# Reading an Interface Through Its Edits: A Minibinder on a SnoaL-like Domain

The target is a bacterial SnoaL-like domain-containing protein, and the binder is an 82-residue helical minibinder.

Target sequence: MSELPSSGAGRDDATRKKIHAAVASRNLASVANNTKWDELISHFRQLEGWRPSYRSKWVTGYISEWDVEWFYHLPFPFAGVEWFDIGLWEAAPSQGTLLARTTIDHTEEISKVIAHIGFEFEVRADVLRIWGYLPKSYEDFPPA

Starting binder sequence: SLEEKYNKFMEKYYKKLQELKKVGEKSVEKRREILKELEKLQREFFKDVKTTEFWEFLEDNGLEEEYKKYMEEAHAYKKLDQ

Modelled complex:
Amino acid sequence: MSELPSSGAGRDDATRKKIHAAVASRNLASVANNTKWDELISHFRQLEGWRPSYRSKWVTGYISEWDVEWFYHLPFPFAGVEWFDIGLWEAAPSQGTLLARTTIDHTEEISKVIAHIGFEFEVRADVLRIWGYLPKSYEDFPPA
Amino acid sequence: SLEEKYNKFMEKYYKKLQELKKVGEKSVEKRREILKELEKLQREFFKDVKTTEFWEFLEDNGLEEEYKKYMEEAHAYKKLDQ
């Protein structure tokens, strides 16, 4: 008698088909790849202490909440990511007697990393947007 | 192999996760210490393992749900600090 399929049949082809269909129907052109995404993720995973928040928009229309978890909440497969936002400002308590929060601006260092990897990106206010696809969407991006 | 690396990583992670479950609601300091150790295990594992290859490995072996279960259990304790 035949045996049931093994656990190796768990690959999600339906998700990849939806991504392909959305890319085709919207005439999107890819400007990122798995190598660039892996370099991005590796950089932030290796940081100690603060990591930036992030969110993503999928080519299928879904926009995630902001998240700070860099090990298993990330959007996979990255071929589905239309744009990926990184929060640039860290809220930290002030030193000494003040109760007011201070903001630490990581724009310069994060921008250097993103540029070195070779992404298409833009910075506005406290957000750095990486595009996985062209044309560039400015949806929910702070004003210039 | 990635399978061998994954099994070693998850064995250590699971042991630390059980320790976290014993003390994580009772002591803020012990909770934070164990969470740092769990993160160190993750950083060590992903030092030589690319994320996109790892997710394909999980899919090909039917391990996604098991992996997510353990990671979500640890994440619940991080929420206690917020």
């Amino acid at each position: 008698m035949s045996e049931l399929p093994s656990s190796g049949a768990g690959r999600d082809d339906a998700t990849r088909k939806k991504i392909h269909a959305a890319v085709a129907s919207r005439n999107l052109a890819s400007v990122a790849n798995n190598t660039k995404w892996d370099e991005l993720i590796s950089h932030f995973r290796q940081l100690e202490g603060w990591r930036p928040s992030y969110r993503s928009k999928w080519v299928t229309g879904y926009i995630s909440e902001w998240d700070v978890e860099w090990f298993y909440h990330l959007p996979f497969p990255f071929a589905g990511v239309e744009w990926f936002d990184i929060g640039l400002w860290e809220a930290a308590p002030s030193q000494g007697t003040l109760l007011a929060r201070t903001t630490i601006d990581h724009t310069e260092e994060i921008s250097k990393v993103i540029a070195h990897i070779g992404f298409e990106f833009e910075v506005r206010a406290d957000v750095l947007r990486i595009w996985g696809y062209l044309p560039k969407s400015y949806e929910d991006f702070p004003p210039a | 192999s990635l399978e061998e690396k994954y099994n070693k990583f998850m064995e250590k992670y699971y042991k630390k996760l059980q320790e976290l479950k014993k003390v994580g609601e009772k002591s803020v300091e012990k909770r934070r210490e164990i969470l740092k150790e769990l993160e160190k295990l993750q950083r060590e594992f992903f030092k030589d393992v690319k994320t996109t290859e790892f997710w394909e490995f999980l899919e090909d072996n039917g391990l996604e749900e098991e992996y997510k279960k353990y990671m979500e259990e640890a994440h619940a304790y991080k929420k206690l600090d917020q």

Every structure and every outcome below is computed; nothing here has been measured in an assay.

The site on the target mixes several kinds of chemistry. Phe71, Tyr72 and Phe76 offer aromatic surface. Arg16, Arg45 and Arg51 carry positive charge, while Asp38, Glu48 and Glu69 carry negative charge. The binder meets this surface with its second, third and fourth helices. In each round, edits are made to the parent sequence, which is the best design so far, and the result is compared with that parent.

## Round 1: E39D/Y67M/H75Y

If you make E39D/Y67M/H75Y in this binder, binding to the target is predicted to go up, by a clear margin. The edited design becomes the parent sequence.

On helix 2, Glu39 forms a salt bridge with the target's Arg51, and the shorter Asp39 keeps it. On helix 4, Tyr67 only grazes the target's Phe71 and Tyr72, whereas Met67 sits firmly against Tyr72. His75 lies on the target's Tyr72 and His73; Tyr75 lies on Glu69 and His73 instead. Fuller helix 4 contact may contribute, but the three edits are not separated.

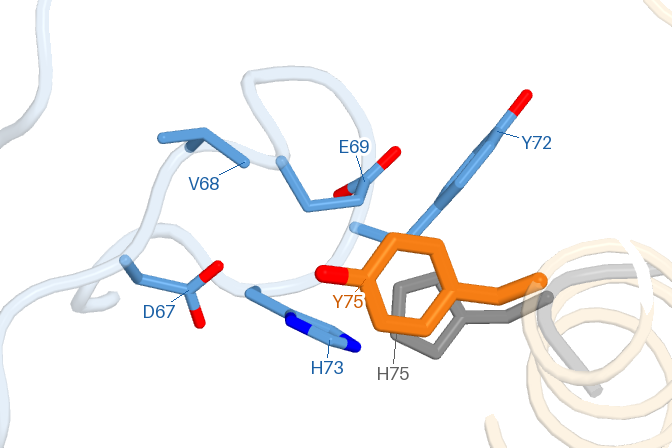
Close-up of H75Y, with the old side chain in gray, the new one in orange and the target's Asp67, Val68, Glu69, Tyr72 and His73 in blue. Here and below, any dashes link polar atoms that lie close in one sampled model; a bond that most other predictions lack is treated as absent in the text.

## Round 2: D60S/M71H

Under D60S/M71H, the interface with the target is predicted to become neither stronger nor weaker. The parent sequence stays as it is.

Asp60, near the end of helix 3, makes only marginal contact with the target's Gly8, and Ser60 makes none that lasts. On helix 4, Met71 rests on the target's Tyr72. His71 keeps that contact, reaches Glu69 and His73, and hydrogen-bonds to His73. Elsewhere, the binder's Thr51 loses its contact with the target's Arg45, which may offset the gain.

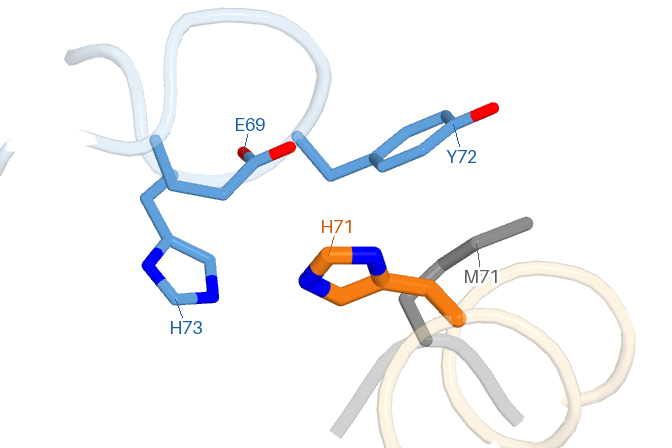
Close-up of M71H beside the target's Glu69, Tyr72 and His73.

## Round 3: K47R/T52Q

Evaluated K47R/T52Q. This binder is predicted to bind far more weakly than the parent sequence, which is kept.

Lys47 barely reaches the target's Gln46, so little is at stake there. Thr52, at the start of helix 3, is busier: it lies against the target's Asn34 and Asp38, and both its backbone and its side chain hydrogen-bond to Asp38. Gln52 holds none of this, and the whole binder settles in a different position. The longer glutamine may not fit where the compact threonine does.

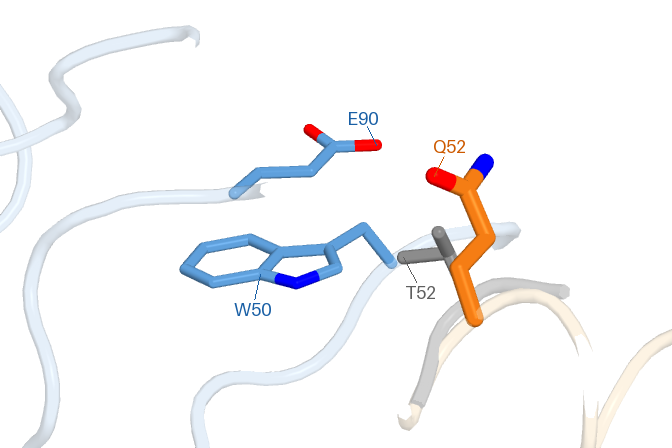
Close-up of T52Q, with the old binder laid onto the new pose and the target's Trp50 and Glu90 drawn.

## Round 4: T51H/M67F

Predicted affinity for the T51H/M67F variant goes down sharply. Neither edit is carried forward.

In the parent sequence, Thr51 hydrogen-bonds through its backbone to the target's Asp38 and through its side chain to Arg45, and it also touches Ile41. Met67 covers the target's Tyr72. For the variant, the model finds no placement it can trust, so there are no new contacts to read. Histidine's bulk at position 51 is one possible problem, but phenylalanine at 67 changes at the same time.

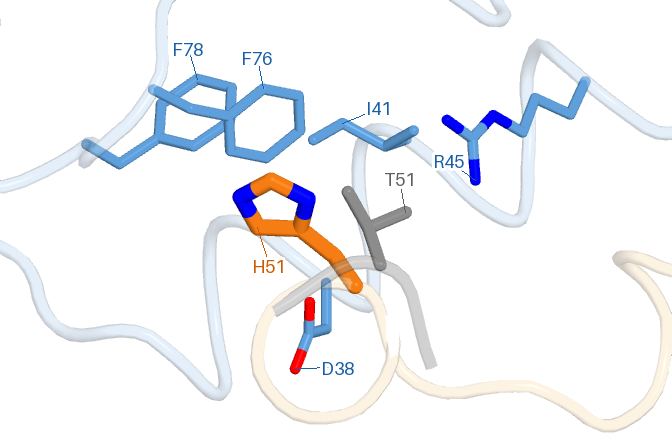
Close-up of T51H, with the variant laid onto the earlier design's pose near the target's Asp38, Ile41, Arg45, Phe76 and Phe78.

## Round 5: Q42W/F46D

If you make Q42W/F46D in this binder, binding to the target is predicted to go down by a large amount. The parent sequence is unchanged.

Both residues are on helix 2. Gln42 lies on the target's Phe71, and Phe46 covers Phe71 and Arg45. The variant has no reliably predicted pose. Aspartate is small and charged, so it is likely a poor substitute for phenylalanine against an aromatic ring, though the tryptophan may also contribute.

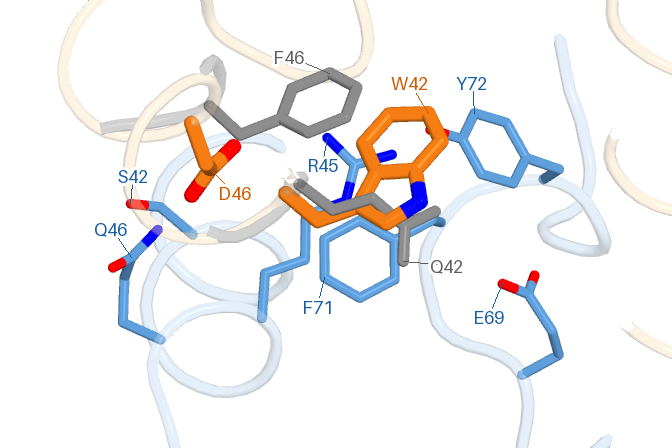
Close-up of F46D and Q42W, with the variant laid onto the earlier design's pose near the target's Ser42, Arg45, Gln46, Glu69, Phe71 and Tyr72.

## Round 6: D39L/E56K/M67Y

Under D39L/E56K/M67Y, the interface with the target is predicted to become much weaker. The parent sequence stands.

Asp39 gives up its salt bridge with the target's Arg51, since leucine has no charge, and Leu39 rests on Asp67 instead. Residue 56 touches nothing before or after. Tyr67 still covers the target's Tyr72 and adds a hydrogen bond to Glu69. The binder shifts, and its Arg43 loses its contacts with the target's Gln46 and Glu48. The lost charge pairing is a plausible cause, not an isolated one.

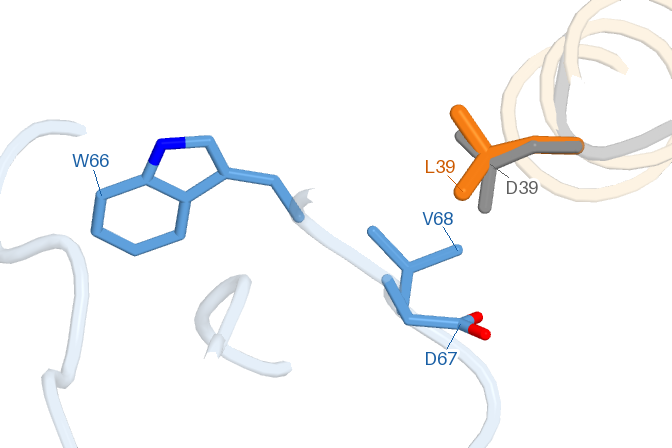
Close-up of D39L, with the old binder laid onto the new pose and the target's Trp66, Asp67 and Val68 drawn.

## Round 7: F46N/T52R/Y75A

Evaluated F46N/T52R/Y75A. This binder is predicted to bind far more weakly than the parent sequence, which remains in place.

Three contact points change together: Phe46 on the target's Phe71 and Arg45, Thr52 on Asn34 and Asp38, and Tyr75 on Glu69 and His73. The model cannot place the result with confidence. Asparagine and alanine both offer less surface than the aromatic residues they replace, which may cost contact, but the share of each edit is unknown.

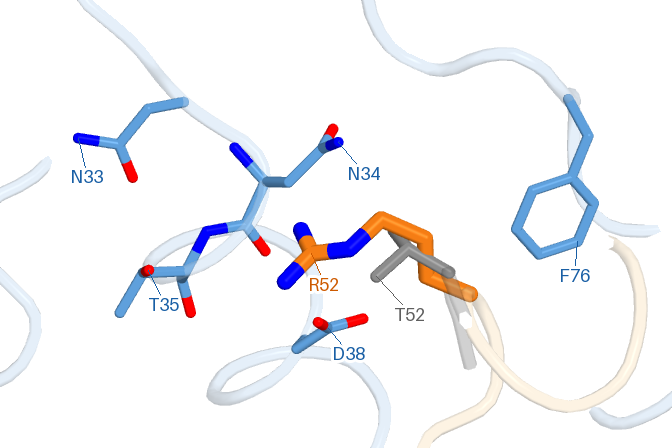
Close-up of T52R, with the variant laid onto the earlier design's pose near the target's Asn33, Asn34, Thr35, Asp38 and Phe76.

## Round 8: K50Y/T52A/E56R

Predicted affinity for the K50Y/T52A/E56R variant goes down steeply. None of the three edits is kept.

Lys50, in the loop before helix 3, just brushes the target's Asp38, and Glu56 makes no lasting contact. Thr52 is the residue with most to lose, because alanine has no hydroxyl group to hydrogen-bond with Asp38. That may matter here, but the variant's pose is too uncertain to show it.

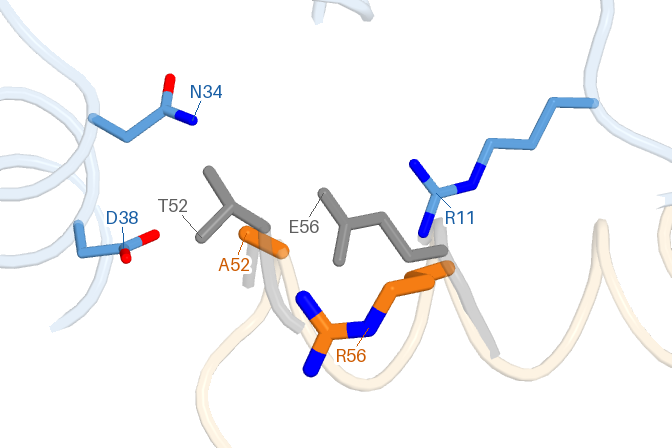
Close-up of T52A and E56R, with the variant laid onto the earlier design's pose near the target's Arg11, Asn34 and Asp38.

## Round 9: T51P/E66L

If you make T51P/E66L in this binder, binding to the target is predicted to go up clearly. Both edits enter the parent sequence.

Thr51 gives up its hydrogen bonds to the target's Asp38 and Arg45. Pro51 instead nestles against Asp38, Ile41, Arg45 and Phe76. Residue 66, on helix 4, has no steady contact with the target as either glutamate or leucine. Proline is rigid and is well tolerated at the start of a helix, so it may hold this end of helix 3 in a favorable shape. The contribution of E66L remains open.

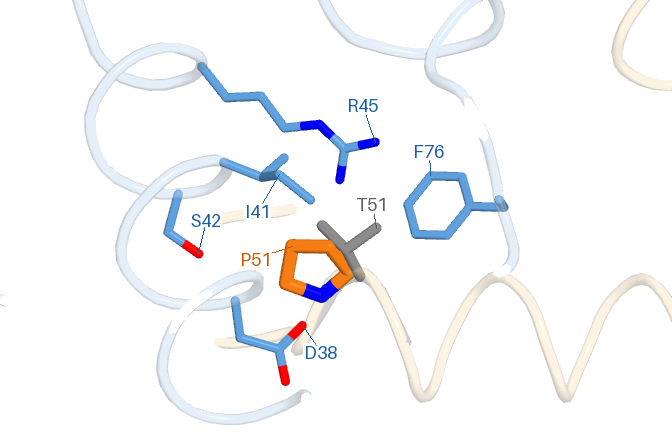
Close-up of T51P beside the target's Asp38, Ile41, Ser42, Arg45 and Phe76.

## Round 10: P51M/M71R

Under P51M/M71R, the interface with the target is predicted to become much weaker. The parent sequence keeps Pro51 and Met71.

Met51 still touches the target's Ile41, Arg45 and Phe76, and its backbone hydrogen-bonds to Asp38. Arg71 stays on Tyr72 and adds a backbone hydrogen bond to it. The binder shifts all the same. Losing proline's rigidity may matter, but the local contacts do not account for so large a drop.

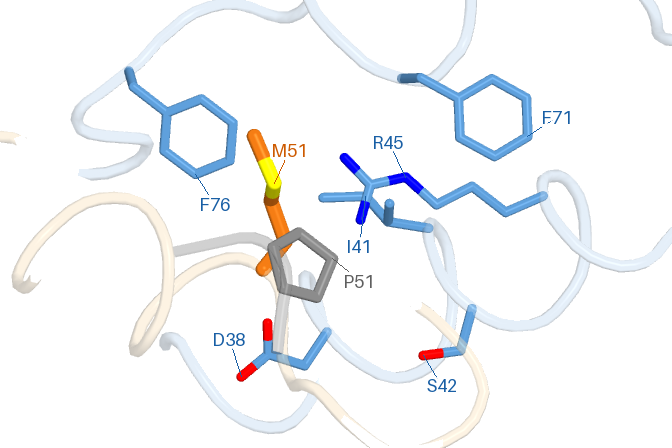
Close-up of P51M beside the target's Asp38, Ile41, Ser42, Arg45, Phe71 and Phe76.

## Round 11: D39E/Q42M/P51D

Evaluated D39E/Q42M/P51D. This binder is predicted to bind far more weakly than the parent sequence, which is retained.

Before the edits, Asp39 pairs with the target's Arg51, Gln42 lies on Phe71, and Pro51 sits among Asp38, Ile41, Arg45 and Phe76. Afterward, no dependable pose emerges. Asp51 would put a negative charge close to the target's own Asp38, a likely source of repulsion, although the other two edits may share the blame.

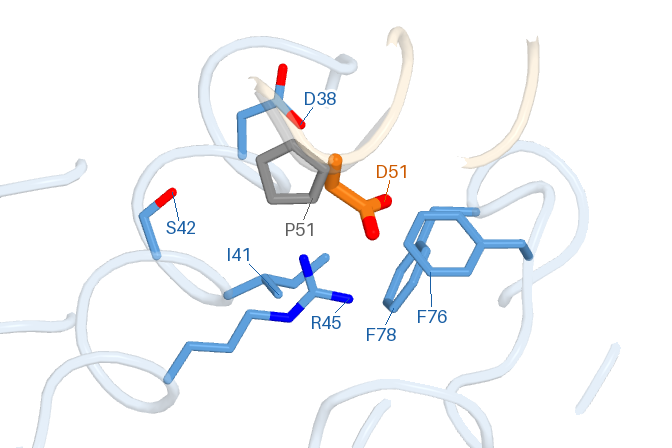
Close-up of P51D, with the variant laid onto the earlier design's pose near the target's Asp38, Ile41, Ser42, Arg45, Phe76 and Phe78.

## Round 12: D39E/P51I

Predicted affinity for the D39E/P51I variant goes down, plainly but not drastically. The parent sequence does not change.

Glu39 no longer holds the target's Arg51. Ile51 touches Ile41, Arg45, Phe71 and Phe76, with a backbone hydrogen bond to Asp38. The binder moves: its Phe54 and Trp55 gain the target's Phe71, while its Arg43 loses Gln46 and Glu48. The new greasy contacts apparently do not repay the lost polar ones.

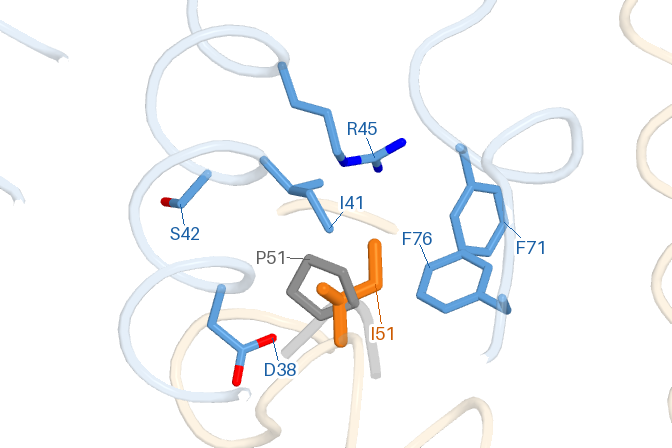
Close-up of P51I beside the target's Asp38, Ile41, Ser42, Arg45, Phe71 and Phe76.

## Round 13: Q42K/R43Y/E72F

If you make Q42K/R43Y/E72F in this binder, binding to the target is predicted to go down a great deal. All three edits are dropped.

Arg43 has a salt bridge with the target's Glu48 and a backbone hydrogen bond to Gln46. Tyr43 has neither and only skims Arg45 and Phe71. Lys42 loosens its hold on Phe71, and Phe72 trades a hydrogen bond to His73 for contact with Tyr72. The binder shifts, and its Asp39 loses Arg51. Removing Arg43's positive charge is a plausible contributor.

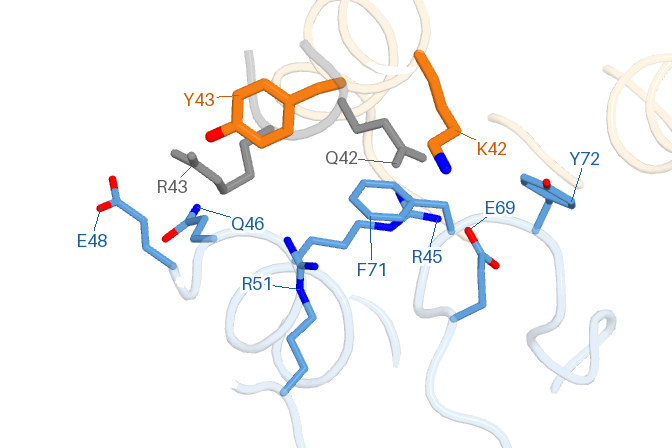
Close-up of R43Y and Q42K beside the target's Arg45, Gln46, Glu48, Arg51, Glu69, Phe71 and Tyr72.

## Round 14: G62S/E72H

Under G62S/E72H, the interface with the target is predicted to become much weaker. Gly62 and Glu72 stay in the parent sequence.

Gly62, in the loop before helix 4, touches nothing; Ser62 merely grazes the target's Ala9. Glu72 hydrogen-bonds to the target's His73. His72 loses that bond, but lies on Tyr72 and hydrogen-bonds to it through its backbone. Losing the acidic partner for His73 may hurt, yet the contacts leave the size of the drop unexplained.

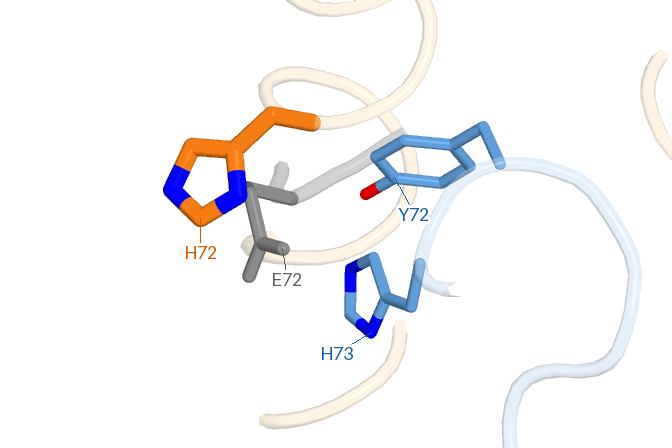
Close-up of E72H beside the target's Tyr72 and His73.

## Round 15: R43E/G62P

Evaluated R43E/G62P. This binder is predicted to bind far more weakly than the parent sequence, which carries on.

Glu43 reverses the charge facing the target's Glu48, so attraction likely turns to repulsion. The contacts with Gln46 and Glu48 disappear, leaving a faint touch on Arg51. The binder shifts, and its Asp39 also loses Arg51. Pro62 makes no contact, though its effect on the loop cannot be ruled out.

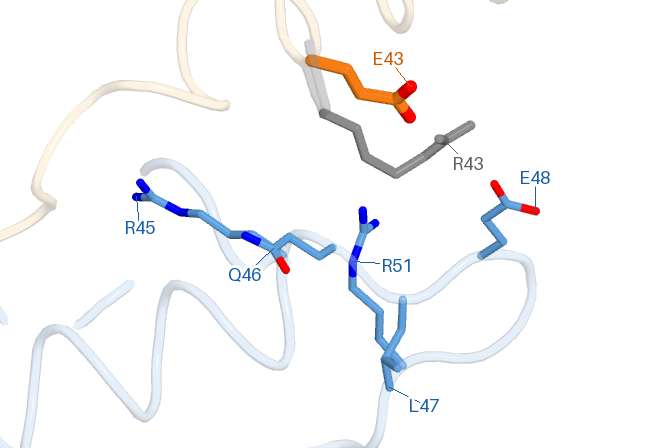
Close-up of R43E beside the target's Arg45, Gln46, Leu47, Glu48 and Arg51.

## Round 16: P51T/E64D/M71L

Predicted affinity for the P51T/E64D/M71L variant goes down heavily. The parent sequence holds.

Thr51 brings back the hydrogen bonds to the target's Asp38 and Arg45 and still touches Ile41 and Phe76. Leu71 stays on Tyr72, and residue 64 makes no contact in either form. However, the binder shifts, and the salt bridges from its Asp39 to Arg51 and its Arg43 to Glu48 both break. Those losses fit the weaker prediction, but which edit triggers them is unclear.

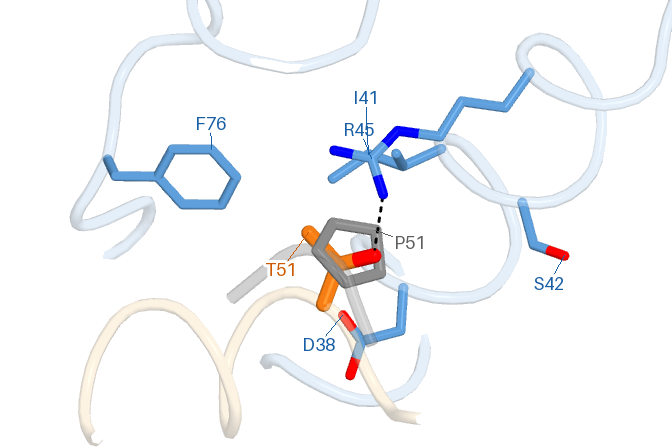
Close-up of P51T beside the target's Asp38, Ile41, Ser42, Arg45 and Phe76.

## Round 17: Q42R/R43L/F46L

If you make Q42R/R43L/F46L in this binder, binding to the target is predicted to go down, by a plain margin. The parent sequence is kept.

Arg42 gains a salt bridge with the target's Glu69 while staying on Phe71. Leu43 also touches Phe71 but, being uncharged, cannot pair with Glu48. Leu46 keeps Phe71 and loses Arg45. The binder's Asp39 lets go of Arg51 as well. One new salt bridge probably does not make up for two lost.

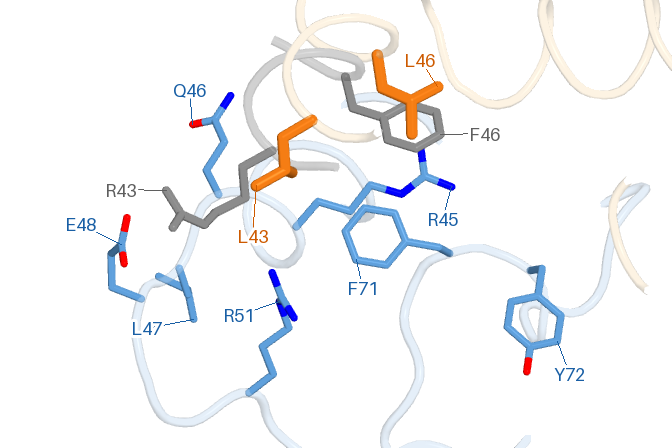
Close-up of R43L and F46L beside the target's Arg45, Gln46, Leu47, Glu48, Arg51, Phe71 and Tyr72.

## Round 18: F46M/K50Y/E72T

Under F46M/K50Y/E72T, the interface with the target is predicted to become much weaker. Nothing is carried forward.

Met46 still covers the target's Arg45 and Phe71 and even reaches Tyr72. Tyr50 touches Asp38 as lightly as lysine does, and Thr72 keeps the hydrogen bond to His73. These contacts do not explain the fall. Losing the aromatic ring at 46 or the charge at 72 may matter, but neither is tested alone.

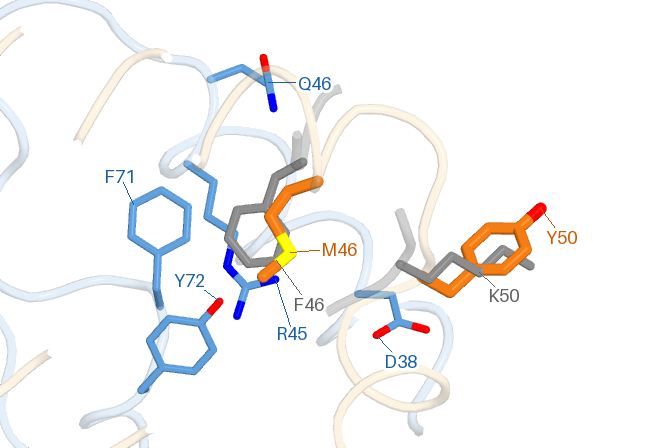
Close-up of F46M and K50Y beside the target's Asp38, Arg45, Gln46, Phe71 and Tyr72.

## Round 19: F46E/P51I/M67N

Evaluated F46E/P51I/M67N. This binder is predicted to bind far more weakly than the parent sequence, which is left unedited.

Glu46 forms a salt bridge with the target's Arg45 but abandons Phe71. Ile51 keeps only Ile41 and Phe76, and Asn67 loses Tyr72. The binder shifts, breaking the salt bridges of its Asp39 and Arg43. Exchanging nonpolar surface for polar groups at 46 and 67 likely weakens the aromatic contacts.

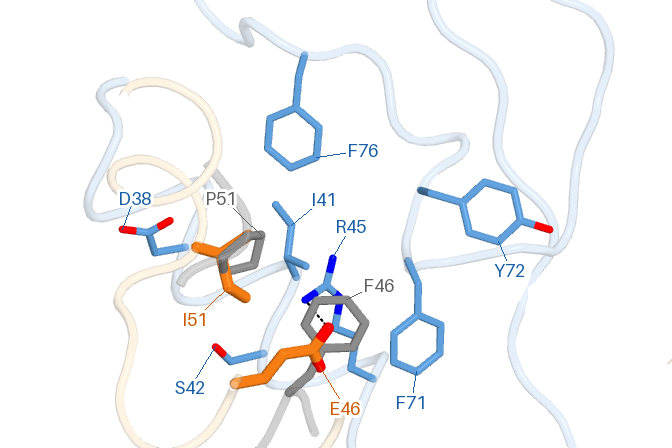
Close-up of P51I and F46E beside the target's Asp38, Ile41, Ser42, Arg45, Phe71, Tyr72 and Phe76.

## The best design

The overall best is the design from Round 9, carrying E39D, T51P, E66L, Y67M and H75Y. Its predicted binding is far stronger than that of the starting sequence, and its interface is modelled with confidence.

Final binder sequence: SLEEKYNKFMEKYYKKLQELKKVGEKSVEKRREILKELDKLQREFFKDVKPTEFWEFLEDNGLEELMKKYMEEAYAYKKLDQ

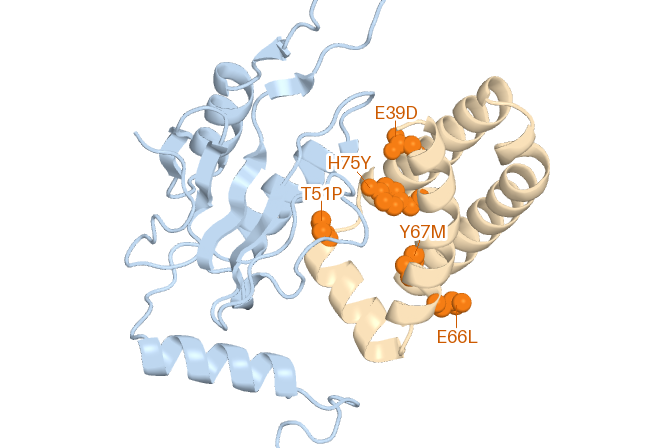
The whole final complex, with the target in pale blue, the binder in pale orange and the side chains that differ from the start as orange spheres.

## What this target wants from a binder

The predictions favor a charged pair on helix 2: an acid at 39 for the target's Arg51, with aspartate preferred in the company tested, and arginine at 43 for Glu48. Every replacement of Arg43 accompanies a weaker prediction. Beside them, Phe46 belongs on Phe71 and Arg45; polar, acidic and smaller nonpolar substitutes all come with losses. Gln42 also looks best left alone, even though arginine there finds a new salt bridge.

At the start of helix 3, the predictions favor proline at 51, near Asp38, Ile41, Arg45 and Phe76, and threonine at 52, compact and able to hydrogen-bond to Asp38. Restoring the backbone hydrogen bond at 51 does not rescue the alternatives.

On helix 4, they favor methionine at 67 and 71 against Tyr72, glutamate at 72 for His73, and tyrosine at 75 beside Glu69 and His73. Position 71 tolerates histidine in one pairing.

What to avoid is reversing charge opposite Glu48, adding acid beside Asp38, or giving up nonpolar cover on Phe71 and Tyr72. Most edits were tested in groups, so these are preferences, not proven single-residue effects. A new local contact is also no guarantee: several variants gain one and are still predicted to bind more weakly.